# Interface mutations in a minibinder against a response regulator receiver protein

This site posed a problem of mixed chemistry: nonpolar and aromatic side chains lay beside charged residues and polar loop backbone, and a small helical binder had to accommodate them on one surface. The target was a response regulator receiver protein from Desulfonatronospira, possibly a single domain of it.

Target sequence: MTTSQVLFISTEDHDEQVQNMLVDYGVQVTKISSMQELKEPETKGEYSIVFLDLDLPCVSNNSIYWLRKMTGQAWIIGLSSKRYHPELKESMRSDIFAVLGKPAHSRELQYCLHSLFDLQDG

Starting minibinder: MSLFEELKEAVKNGDFDKAEEVIEKLFKKVPKGLGHKLFKILTLMRLNSDEVVEELLKIIEEVKKEVEN

Co-folded model of the target and the binder:
């Protein structure tokens, strides 16, 4: 069984709520402050899930597309302080699994993670 | 009126606040294997655009058929 790797891309401190839920799944968590850090040997690799802070200035349809390529087609969960992202049309259609608020509500996060793990079981 | 018909009506009217309320109820009723489609609906609604309405209605009907089969 391959241990799932989770990546957080955010300039904020960790989300304790996500960490607590992930402990039950036995996942490994890596946090970086920008997509550029994925070029470093210690962070480079395949990830199952990426939590991406959509408020970061580097975020665009193009950068999100490349993030999936660089992480081995990880499921991307956006974290956002904004209700709407009309600028991310391609990403919302093709690359982002879900967008959660800041802070993420525990029920939404639970449904999101369960939905992802149900897909991995199928 | 079923939750699926309420959701379709909200989407057609551009009432995304109502649509989110209905989707929250649907999460409690649909199999977890269909959760990804509910998240797809929520994600597309983040575009706040009339151009996704037909795509949303199509996904909603797909979920309804899977539940009602």
């Amino acid at each position: 069984m391959t241990t799932s790797q989770v990546l957080f891309i955010s300039t904020e401190d960790h989300d304790e709520q996500v960490q607590n839920m992930l402990v039950d799944y036995g996942v490994q968590v890596t946090k970086i402050s920008s997509m550029q850090e994925l070029k470093e040997p210690e962070t480079k690799g395949e990830y199952s899930i990426v939590f991406l802070d959509l408020d970061l200035p580097c975020v665009s349809n193009n950068s999100i597309y490349w993030l999936r390529k660089m992480t081995g087609q990880a499921w991307i969960i956006g974290l956002s302080s904004k209700r709407y992202h009309p600028e991310l049309k391609e990403s919302m259609r093709s690359d982002i699994f879900a967008v959660l608020g800041k802070p993420a509500h525990s029920r939404e996060l639970q449904y999101c993670l369960h939905s992802l793990f149900d897909l991995q079981d199928g | 009126m079923s939750l699926f018909e309420e959701l379709k009506e909200a989407v057609k009217n551009g009432d995304f606040d109502k649509a989110e309320e209905v989707i929250e109820k649907l999460f409690k009723k649909v199999p977890k294997g269909l959760g990804h489609k509910l998240f797809k609906i929520l994600t597309l609604m983040r575009l706040n655009s009339d151009e996704v309405v037909e795509e949303l209605l199509k996904i909603i009907e797909e979920v309804k058929k899977e539940v009602e089969n």

Nothing was measured in a laboratory; every structure and outcome came from computational prediction. Each variant was made from, and compared with, the best design so far, termed the incumbent. All mutations were in the 69-residue binder, and every residue numbered above 69 belonged to the target.

## F39L

F39L left predicted binding essentially unchanged, and the starting design was kept. In helix 3, Phe39 had rested against target Phe97, Ala98, Tyr111, Cys112 and Ser115, whereas leucine reached only Phe97 and Ala98. A smaller hydrophobic side chain apparently sufficed here.

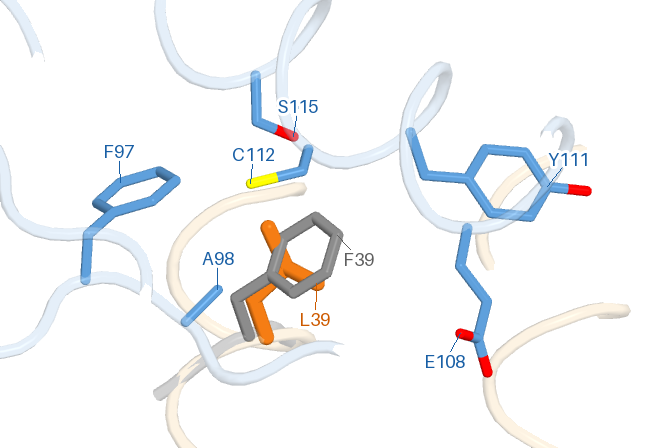
F39L near target Phe97, Ala98 and Tyr111, with the old side chain gray, the new one orange and target residues blue. Dashes in these pictures mark polar contacts in a single prediction; the text goes by what most predictions agree on, which may be fewer bonds.

## F27Y+L47P+N48E

F27Y+L47P+N48E scored far below the incumbent. Phe27 had contacted target Tyr111, Leu47 had covered Pro86, Lys89 and Met92, and Asn48 had met Tyr84. The variant could not be placed reliably on the target. Proline may have distorted the end of helix 3, although its effect was not isolated.

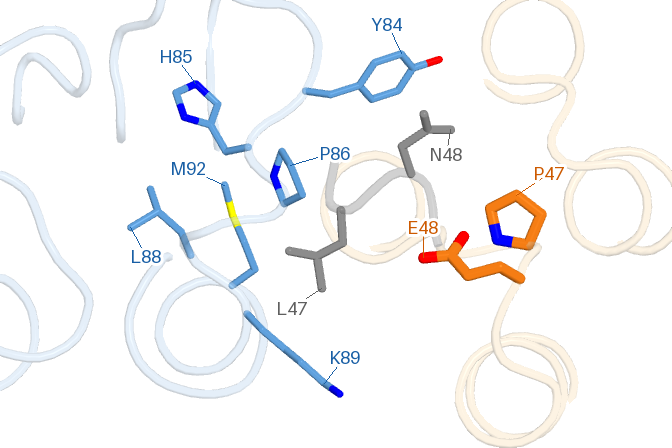
L47P and N48E laid onto the earlier pose, near target Tyr84, Pro86, Lys89 and Met92.

## L47F

L47F sharply reduced predicted binding. The ring kept leucine's contacts with target Lys89 and Met92 but exchanged Pro86 for Arg93, while binder Lys40 stopped packing against Arg93. An aromatic group was probably too bulky for this end of helix 3.

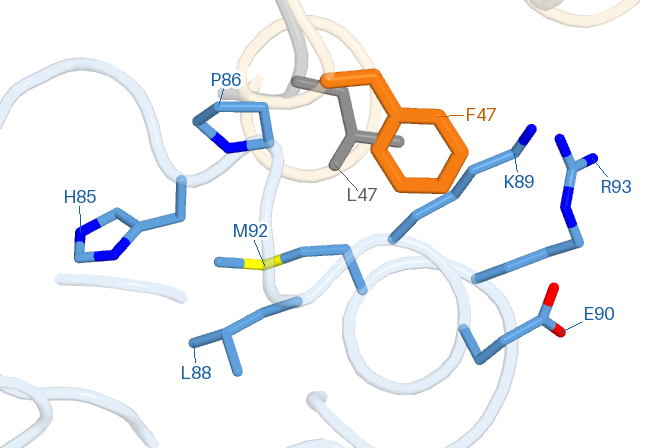
L47F among target Pro86, Lys89, Met92 and Arg93.

## N48E

On its own, N48E scored below the incumbent. This loop position lay against target Tyr84 with either side chain, so the contacts did not explain the cost of replacing an amide with a longer, charged group.

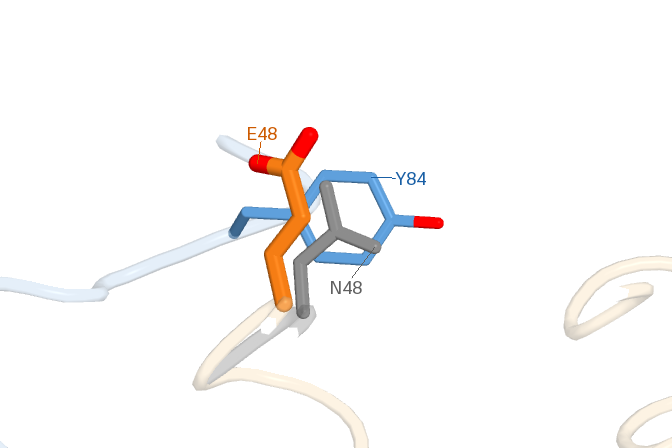
N48E beside target Tyr84.

## E20V+R46G+E51T

Predicted binding was greatly reduced by E20V+R46G+E51T, and no dependable complex emerged. Glu20 and Glu51 had formed salt bridges with target Arg83 and Lys89, respectively. Arg46, in helix 3, had hydrogen-bonded to the backbone of Lys82, Arg83 and His85 and leaned on Val99. Removing these charged side chains together plausibly left the binder poorly anchored, and glycine may also have loosened the helix.

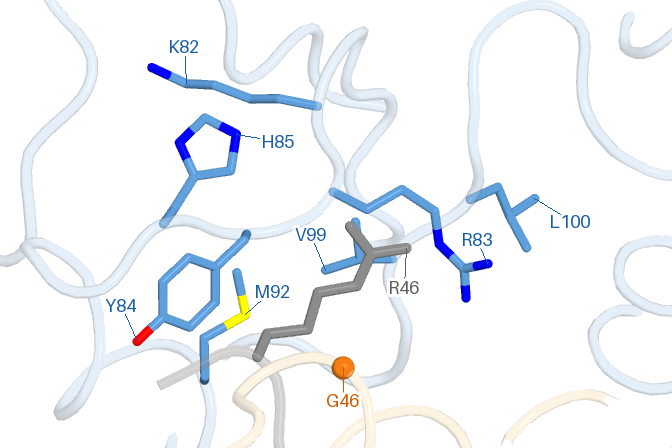
R46G near target Lys82, Arg83, His85 and Val99.

## F27E+G33A+R46Y

The F27E+G33A+R46Y variant scored far below the incumbent, and its placement was uncertain. It put a charge where Phe27 had met target Tyr111, added a methyl group where Gly33 had grazed Asp118, and replaced Arg46. Tyrosine cannot reproduce arginine's array of hydrogen-bond donors, but any of the mutations could have contributed.

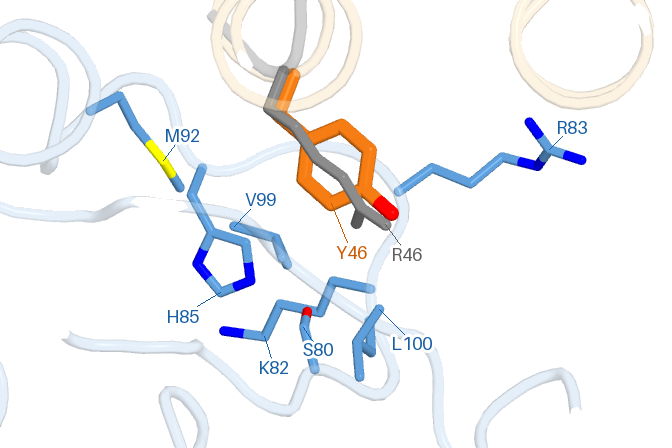
R46Y near target Lys82, Arg83, His85 and Val99.

## T43N

T43N improved predicted binding and became the incumbent. Midway along helix 3, threonine had packed against target Met92 and Ile96. Asparagine retained the Met92 contact and hydrogen-bonded to the backbone of Ile96 and Phe97, suggesting that its amide reached polar groups that threonine could not. Elsewhere, binder Lys40 lost its hydrogen bond to the Met92 backbone.

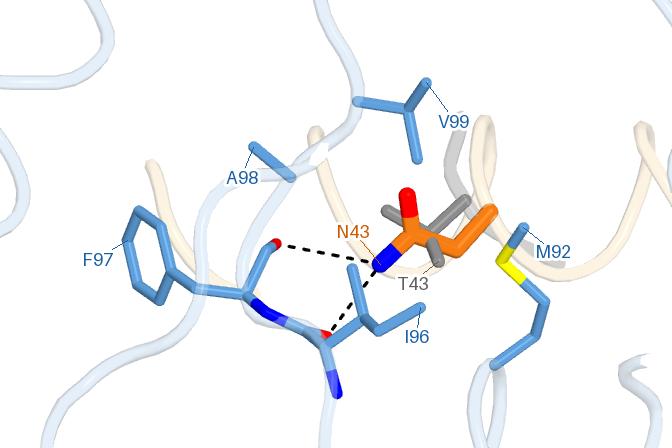
T43N beside target Met92, Ile96 and Phe97.

## E20F+H36R+L42Q

E20F+H36R+L42Q scored above the T43N incumbent, and all three mutations were carried forward. In helix 2, Phe20 traded glutamate's salt bridge with target Arg83 for packing against Arg83 and Tyr84, and removed a negative charge near Glu108. Binder Asp17 also gained hydrogen bonds to Tyr84. Arg36 lay against Phe97 and Leu119 as histidine had, and Gln42 brushed Val99 where leucine had lacked a steady partner. The changes around position 20 offered a plausible explanation, but no variant tested E20F alone.

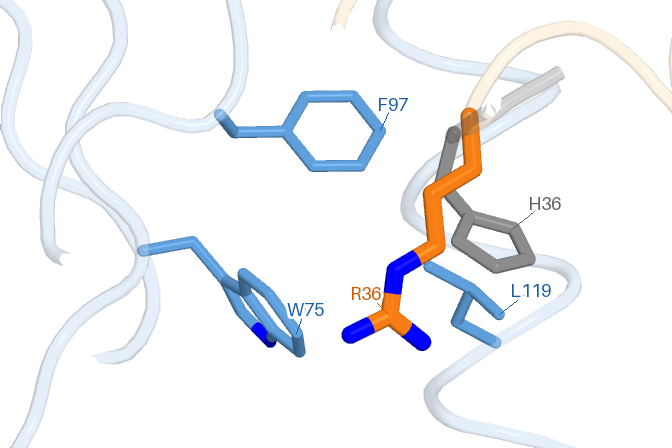
H36R near target Trp75, Phe97 and Leu119.

## K28E

K28E scored about level with the incumbent and was not retained. Lys28, in helix 2, had made no persistent target contact, and glutamate only skimmed target Arg107. The position was probably too peripheral for charge reversal to matter.

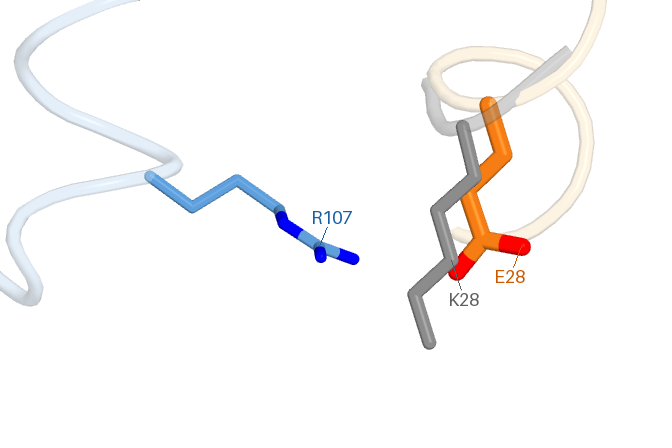
K28E near target Arg107.

## P31F+N43H+L47F

With P31F+N43H+L47F, predicted binding fell steeply. Loop position 31 kept its backbone hydrogen bond to target Tyr111. His43 still bonded to the Ile96 backbone but lost asparagine's bond to Phe97, and Phe47 again extended to Arg93. L47F had been damaging alone, making it a likely contributor.

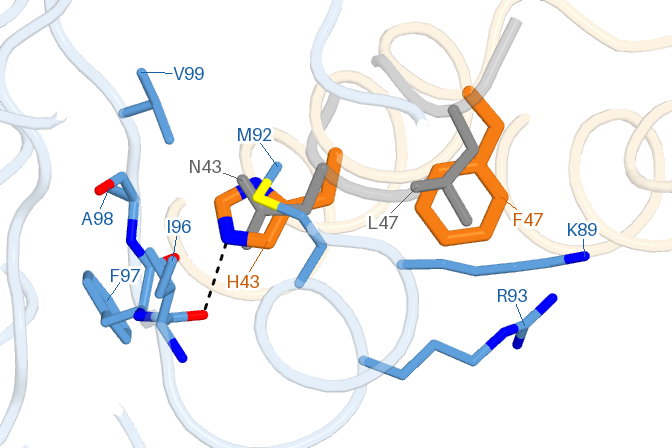
N43H and L47F near target Met92, Arg93, Ile96 and Phe97.

## K32L+R36M+L44K

K32L+R36M+L44K scored far below the incumbent. Leu32 lost lysine's backbone hydrogen bond to target Ser115, position 36 moved from Phe97 and Leu119 to Tyr111, His114 and Ser115, and position 44 let go of Arg93. Backbone bonds from binder Val30 and Pro31 to Tyr111 also disappeared. The pattern suggested a shift of helix 3 that could not be assigned to one mutation.

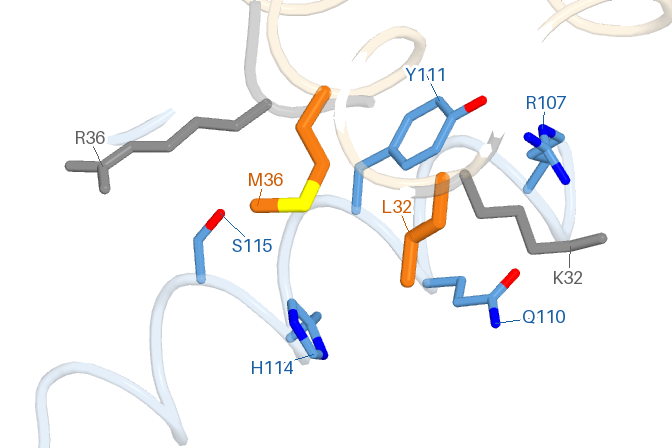
K32L and R36M near target Tyr111, His114 and Ser115, with the old binder laid onto the new pose.

## L44K+L47N+E51R

L44K+L47N+E51R reduced predicted binding. Position 44 lost target Arg93, and position 47 kept Lys89 but lost Met92. Both helix 4 salt bridges vanished, from Glu51 to Lys89 and from the unmutated Glu55 to Arg93. The added positive charges were probably ill suited to this basic patch.

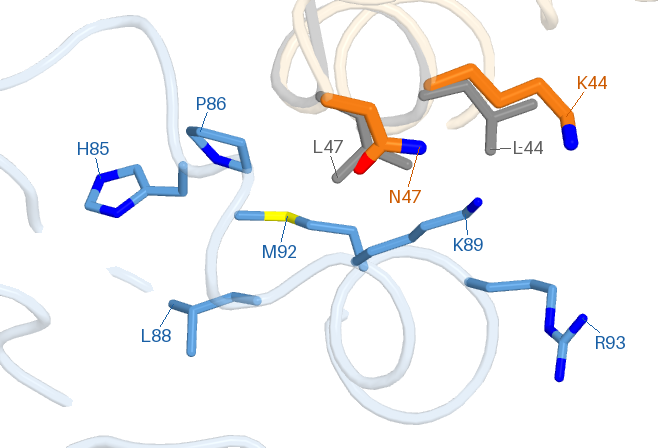
L47N and L44K near target Lys89, Met92 and Arg93.

## R46A+L47P+E55N

A large reduction in predicted binding followed R46A+L47P+E55N. Arg46 had bonded to the backbone of target Arg83, His85 and Val99, whereas alanine merely grazed Tyr84. Position 47 left Lys89 and Met92 for Tyr84, and Asn55 lacked glutamate's salt bridge to Arg93. Lost anchors and a proline within the helix may both have mattered.

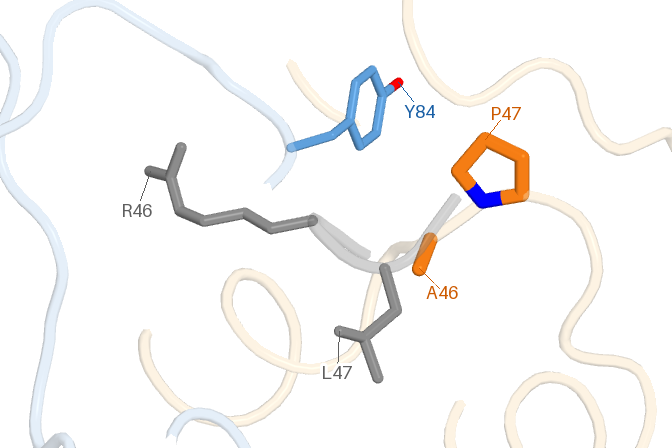
R46A and L47P near target Tyr84, with the old binder laid onto the new pose.

## K32P+G33S+L47I

K32P+G33S+L47I scored above the incumbent and replaced it. Pro32 preserved lysine's packing against target Tyr111 and His114 and its backbone bond to Ser115. Ser33 added a glancing contact with Asp118, and Ile47, like leucine, met Lys89 and Met92. Binder Glu51 gained a salt bridge to Arg93 as Leu44 lost touch with that residue. Proline often suits the start of a helix and may have stiffened helix 3 there, but the individual contributions remained unresolved.

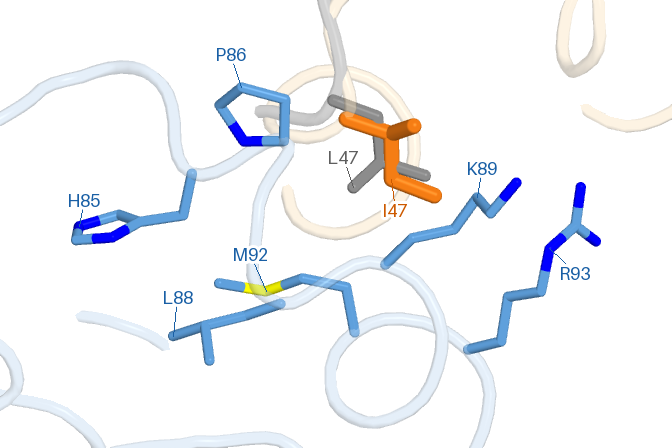
L47I near target Lys89, Met92 and Arg93.

## I47D

Predicted binding was about the same with I47D, so isoleucine stayed. Aspartate kept the contact with target Lys89 but lost Met92, and binder Glu51 lost its bridge to Arg93. A negative charge beside these basic residues may have offset the lost nonpolar contact, although Asp47 formed no salt bridge.

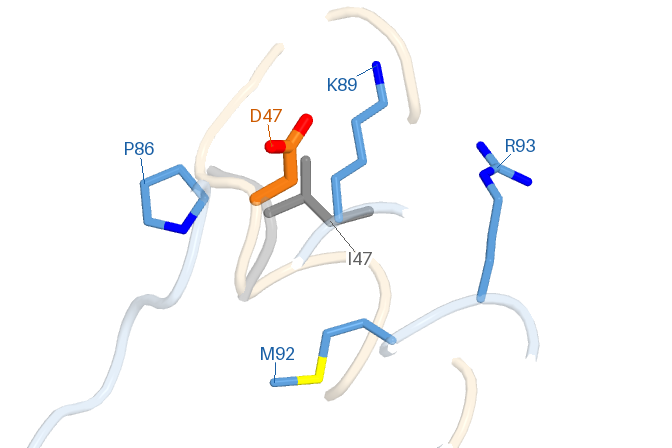
I47D near target Pro86, Lys89, Met92 and Arg93.

## M45V+R46P+E55Q

M45V+R46P+E55Q scored far below the incumbent. Val45 lost methionine's faint contact with target Tyr84. Pro46 rested on Tyr84 without any of arginine's hydrogen bonds, and Gln55 only brushed Arg93, which glutamate had held in a salt bridge. Proline lacks both a guanidinium group and a backbone NH, making it a likely, though unisolated, cause.

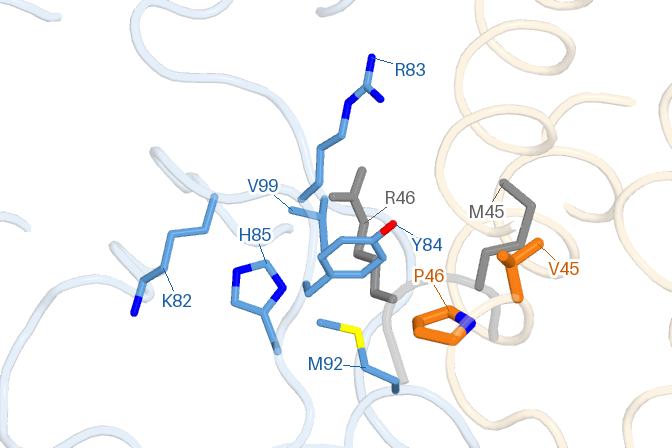
R46P and M45V near target Arg83, Tyr84, His85 and Val99.

## The final design and what the predictions favored

The best design carried E20F+K32P+G33S+H36R+L42Q+T43N+L47I. It scored far above the starting design, and its interface was predicted with confidence.

Final sequence: MSLFEELKEAVKNGDFDKAFEVIEKLFKKVPPSLGRKLFKIQNLMRINSDEVVEELLKIIEEVKKEVEN

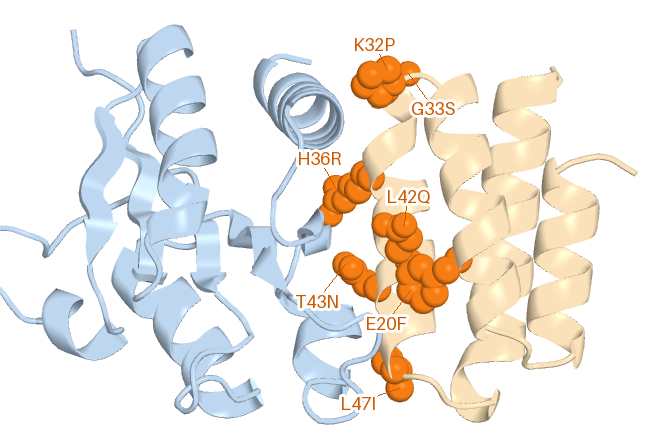
The final complex, with the target pale blue, the binder pale orange and side chains that differ from the start as orange spheres.

The predictions favored a binder whose helix 3 hydrogen-bonded to the target's backbone. Asn43, bonding to Ile96 and Phe97, was the only improvement isolated by a single mutation. Arg46 engaged Arg83, His85 and Val99, and every variant lacking it scored far lower, although each carried other mutations.

Around these anchors, the favored design set Phe20 against target Arg83 and Tyr84, Phe27 and Pro32 against Tyr111, and Arg36 against Phe97 and Leu119. Position 39 accepted either phenylalanine or leucine. Acidic Asp17, Glu51 and Glu55 complemented target Arg83, Lys89 and Arg93. At position 47, modest size appeared to matter more than hydrophobicity, since leucine, isoleucine and aspartate were all tolerated.

The predictions disfavored phenylalanine at binder position 47 and glutamate at 48. On the weaker evidence of combined mutations, they also argued against proline at 46 or 47 and positive charge at 44 or 51, facing the target's basic patch.